A small protein rich in lysine, with methionine and aromatic side chains exposed on its helices, poses a double problem: a binder has to cover the greasy surface while accommodating the positive charge around it. Here the target is a bacterial DM2 domain-containing protein and the binder is a nanobody. Every structure and outcome below is predicted, not measured.

Target: MAKKSTTSTTRKPNAALMKPVQPDEALAKIVGSTPLPRGELTKKLWDYIKKHKLQDETKKTNINADENLKVVFGGKKQVTMFEMTKLVSGHVK

Starting nanobody: QLQLVESGGGLVQPGGSLRLSCEASGFTLDDYPMAWYRQAPGKQRELVAFIFIGDFTIYADSVKGRFTISRDNAKNTVYLQMNSLRPEDTAIYYCAKSSSLDEDPDGIYWGKGTPVTVSS

Numbering is sequential along each chain, not by an antibody scheme. Each round edits the template, the best binder so far.

## Round 1: D106→A

D106, in the binder's CDR3, grazes target T80. Grafting D106→A onto the template leaves its predicted grip about the same. The alanine brushes target E83 instead, apparently trading one marginal contact for another, and is not kept.

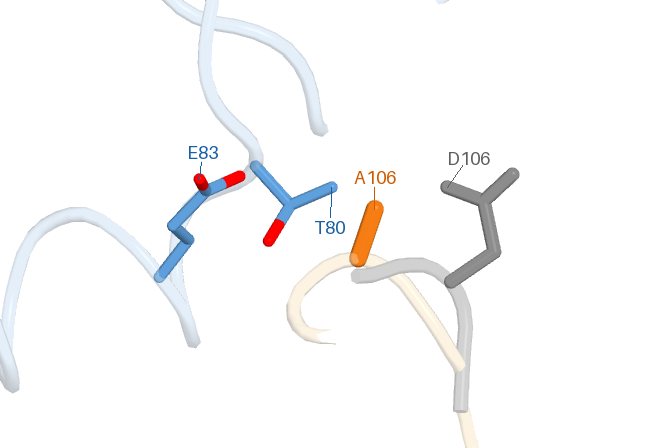
D106→A beside target T80 and E83, with the old side chain gray, the new one orange and target residues blue. Dashes in these pictures mark polar contacts in a single prediction; the discussion ignores those that don't recur across predictions.

## Round 2: P33→Y

P33 in CDR1 rests against target F82 and T85. The P33→Y variant is predicted to lose a great deal of affinity and is dropped. No reliable pose emerges, but a tyrosine ring is probably too large for this space.

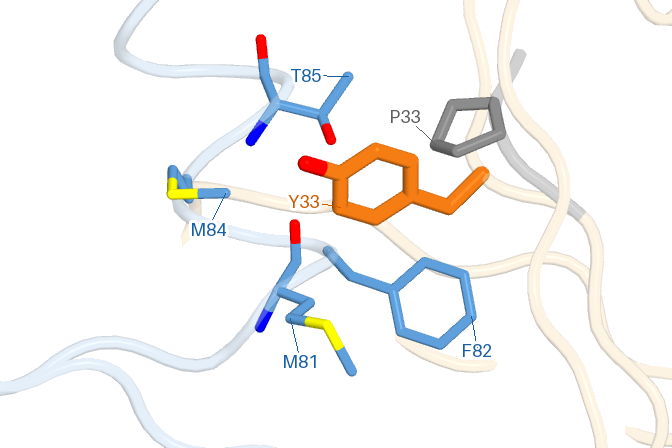
P33→Y laid onto the earlier pose, with target M81, F82, M84 and T85.

## Round 3: F52→M

F52 in CDR2 lies against target T42 and M84. The prediction classes F52→M as affinity-reducing, so phenylalanine stays. The variant cannot be placed with confidence. Since methionine is also hydrophobic, the ring's flat, rigid shape may be what matters.

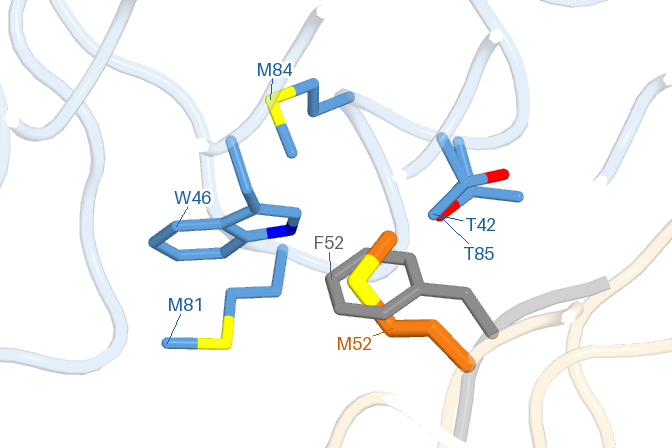
F52→M with target T42, W46, M81, M84 and T85.

## Round 4: L101→D

L101 in CDR3 makes no lasting contact with the target. Introducing L101→D improves the modelled grip, and this becomes the template. The aspartate has no steady partner either, but binder S99 gains a backbone hydrogen bond to target K86. Negative charge may suit this basic target, or the loop may settle differently.

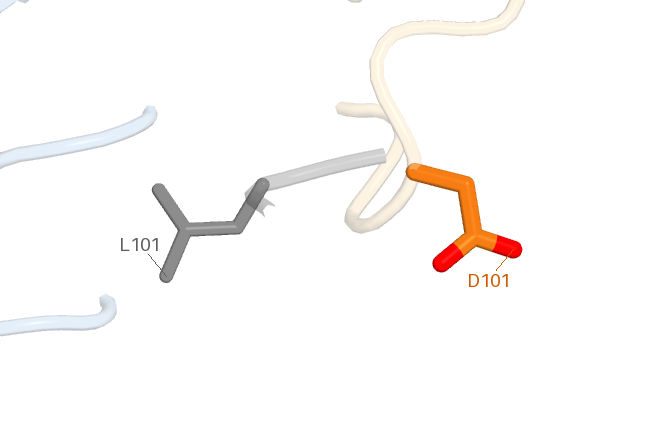
L101→D, with the old binder laid onto the new pose and no target residue near enough to draw.

## Round 5: F56→I

F56 in CDR2 spans target T42, K43 and W46. In the computed complex, F56→I reduces affinity and is set aside. Isoleucine reaches target G39 and K43 but loses T42 and W46. The pose shifts, and a new salt bridge from binder D61 to target K50 apparently cannot make up for the lost packing.

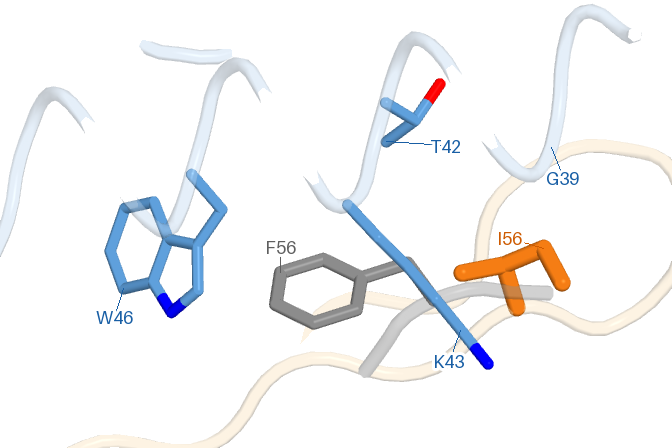
F56→I with target G39, T42, K43 and W46.

## Round 6: S100→M

S100 in CDR3 just reaches target K86. S100→M falls among the edits predicted to weaken binding, and the template stands. Methionine finds no stable partner, the pose moves, and binder I53 loses target T85 while binder F52 gains it. The added hydrophobic surface probably has nothing to cover.

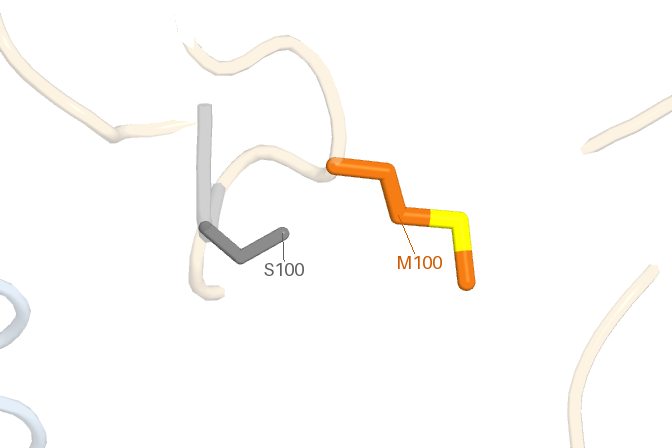
S100→M, with the old binder laid onto the new pose and no target residue within drawing range.

## Round 7: P33→D + I53→V + S99→D

Binder P33 touches target F82 and T85, I53 in CDR2 touches target R38 and T85, and S99 makes the backbone bond to target K86. Together, these edits loosen the predicted grip, and none is kept. In a shifted pose, D33 hydrogen-bonds to target T85, V53 moves to target L17, and D99 only skims K86. The lost contacts may outweigh the new ones, though no single edit can be blamed.

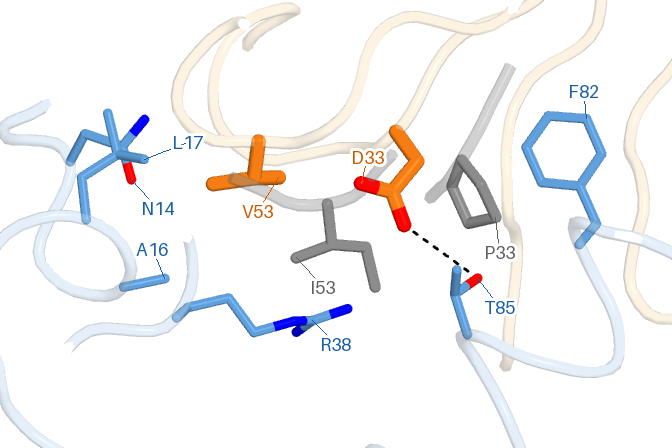
I53→V and P33→D with target N14, A16, L17, R38, F82 and T85.

## Round 8: F52→R + K97→L + S99→Q

In the template, F52 leans on target T42, K97 in CDR3 grazes target F82, and S99 bonds to target K86. This variant sharply reduces computed affinity and is discarded. It has no dependable pose to interpret. Arginine in place of a ring, facing a basic target, is a plausible culprit, but it is not tested alone.

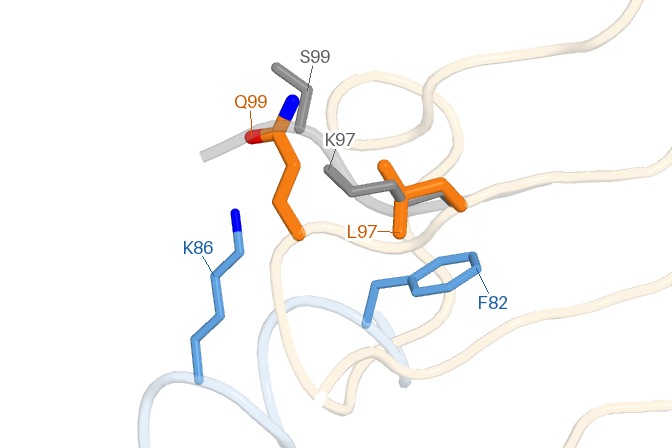
S99→Q and K97→L laid onto the earlier pose, with target F82 and K86.

## Round 9: P33→A + S100→D + D106→A

Binder P33 sits on target F82 and T85, S100 brushes target K86, and D106 now has no steady contact. The combination is predicted to be strongly affinity-enhancing and becomes the template. A33 keeps both of proline's contacts, A106 meets target E83, and binder P105 gains a backbone hydrogen bond to target K86, while D100 has no fixed partner.

Moving negative charge away from E83 and toward K86 may help. Still, D106→A alone was about neutral in the starting design, and the credit cannot be divided.

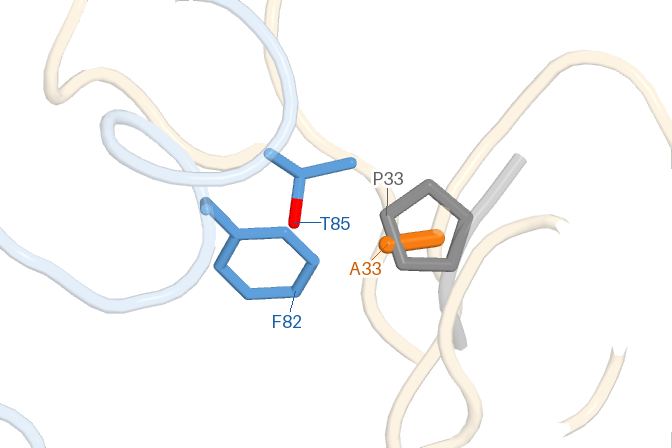
P33→A with target F82 and T85.

## Round 10: F50→R

F50 in CDR2 covers target M81 and F82. Putting F50→R into the template greatly loosens its predicted grip, so F50 stays. No convincing pose remains, probably because burying a charge against two nonpolar side chains is costly.

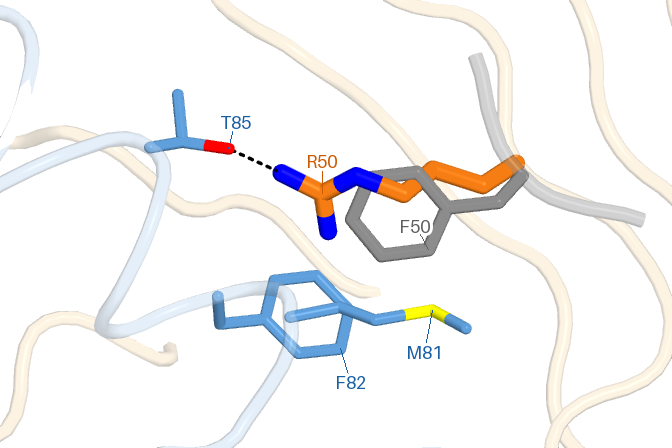
F50→R with target M81, F82 and T85.

## Round 11: A96→W

A96, at the base of CDR3, touches target F82. For the modelled complex, A96→W brings a large loss of affinity and is rejected. The pose is uncertain, but tryptophan may fill the space that F82 needs.

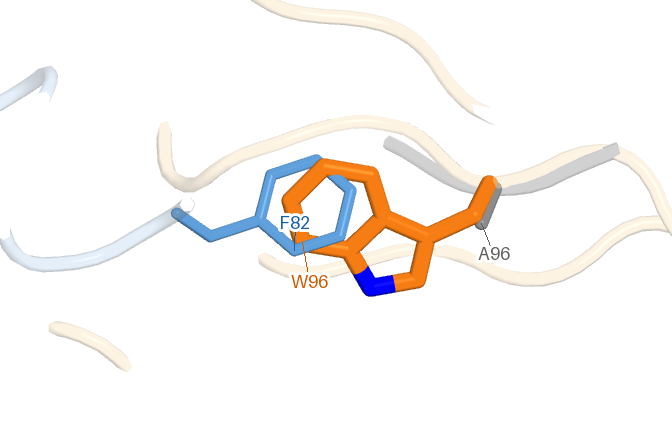
A96→W laid onto the earlier pose, with target F82.

## Round 12: D30→G

D30 in CDR1 currently lies against target P13 and L17. The prediction rates D30→G roughly affinity-neutral, and the template is unchanged. Glycine holds neither contact, suggesting that this edge contributes little.

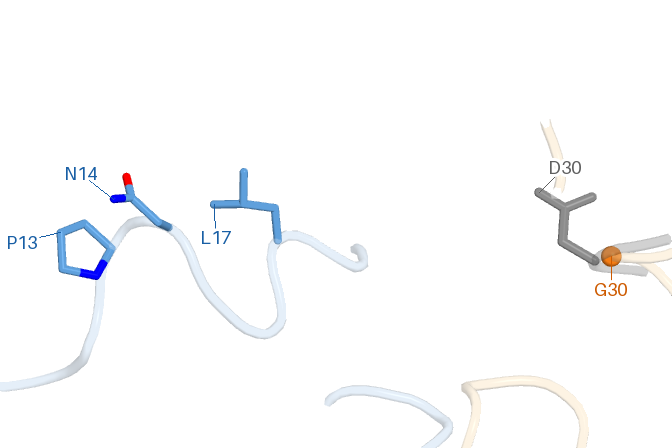
D30→G with target P13, N14 and L17.

## Round 13: S98→G

S98 in CDR3 presses against target F82. Adding S98→G tightens the predicted grip, and the edit is carried forward. Glycine only grazes F82, binder A33 loses that ring, and binder P105 loses its bond to target K86. The contacts do not explain the gain; perhaps glycine lets the backbone relax.

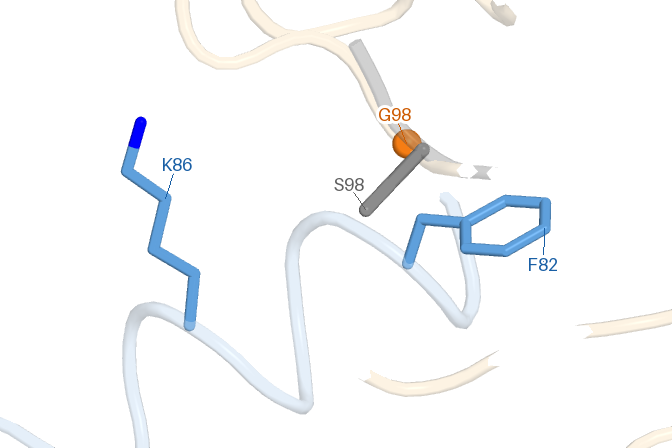
S98→G with target F82 and K86.

## Round 14: I108→A

I108 in CDR3 also flanks target F82. The I108→A variant is expected to bind more weakly and is not kept. Alanine still touches the ring, and binder A33 and A96 now join it, but these methyl groups probably cannot replace isoleucine's larger surface.

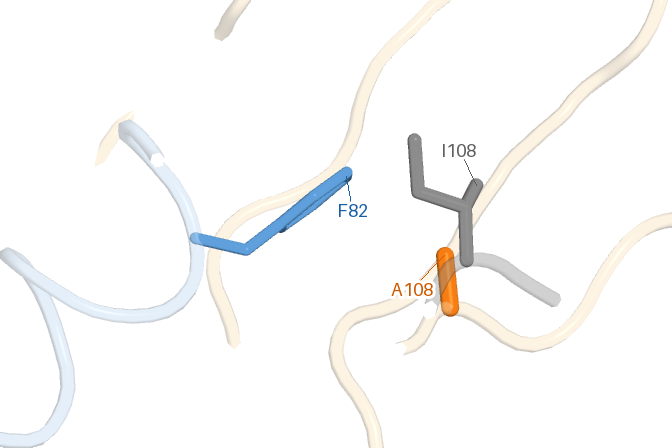
I108→A with target F82.

## Round 15: G54→I

G54 in CDR2 lies just within reach of target L17, R38 and G39. G54→I is computed to be strongly affinity-reducing, so glycine stays. Isoleucine contacts all three, plus target T42, but binder I53 loses target T85 and binder I58 loses target M81. The bulk may pry the loop out of place, or the turn may need glycine.

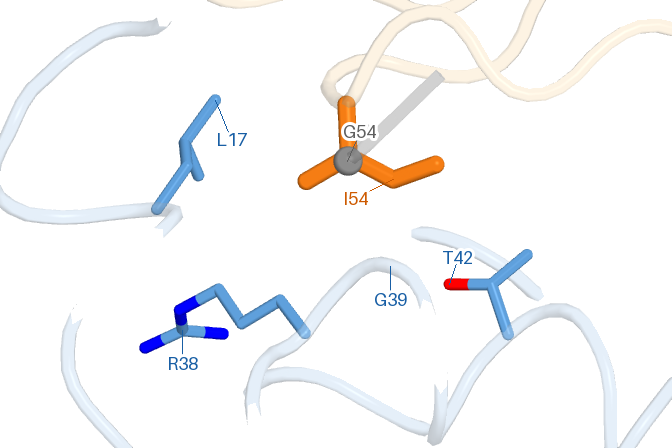
G54→I with target L17, R38, G39 and T42.

## Round 16: F56→P

Binder F56 still covers target T42, K43 and W46. Grafting on F56→P greatly weakens the modelled grip, and the template stands. Proline retains T42 and K43 but, like isoleucine, loses W46. That points to aromatic packing as important, with backbone strain a possible extra cost.

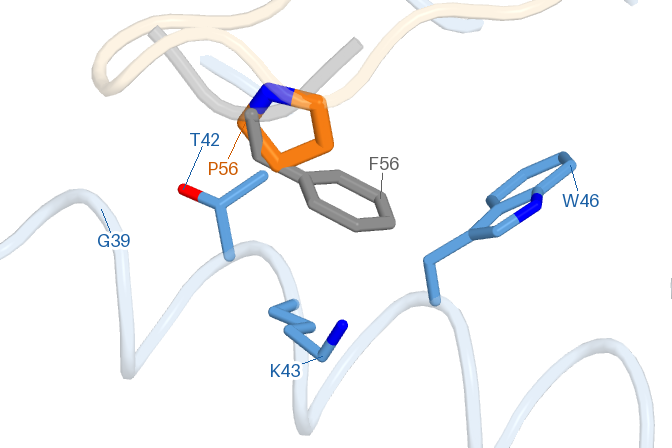
F56→P with target G39, T42, K43 and W46.

## What this target wants

The best design comes from round 13. It carries P33→A + S98→G + S100→D + L101→D + D106→A and is predicted to bind far better than the start, in a confidently modelled pose.

Final nanobody: QLQLVESGGGLVQPGGSLRLSCEASGFTLDDYAMAWYRQAPGKQRELVAFIFIGDFTIYADSVKGRFTISRDNAKNTVYLQMNSLRPEDTAIYYCAKGSDDDEDPAGIYWGKGTPVTVSS

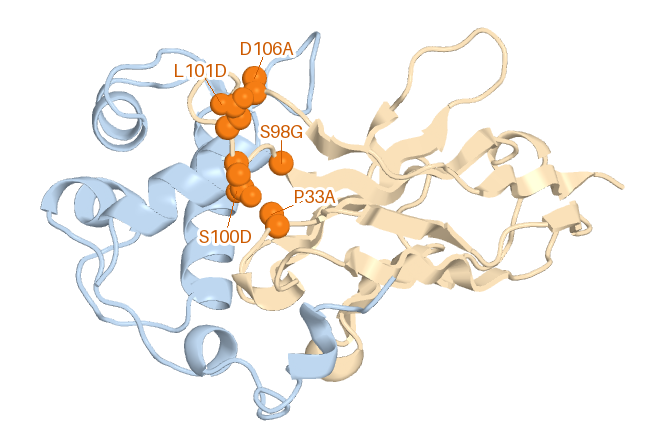
The final complex, with the target pale blue, the binder pale orange and side chains that differ from the start as orange spheres.

The predictions favor a hydrophobic, largely aromatic CDR2: F50 on target M81 and F82, F52 on target T42 and M84, and F56 on target T42, K43 and W46, supported by binder I53 and I58. Target F82 is further enclosed by binder A35, Y37 and I108, the last doing better as isoleucine than as alanine. Nearby, small residues are favored at binder positions 33, 54, 96 and 98.

At the rim, the predictions favor an acidic CDR3 stretch at 100 to 102, although only D102 forms a salt bridge, with target K86. They disfavor replacing the CDR2 rings, putting arginine into the hydrophobic patch, and adding bulk at the small positions, even when it creates new contacts.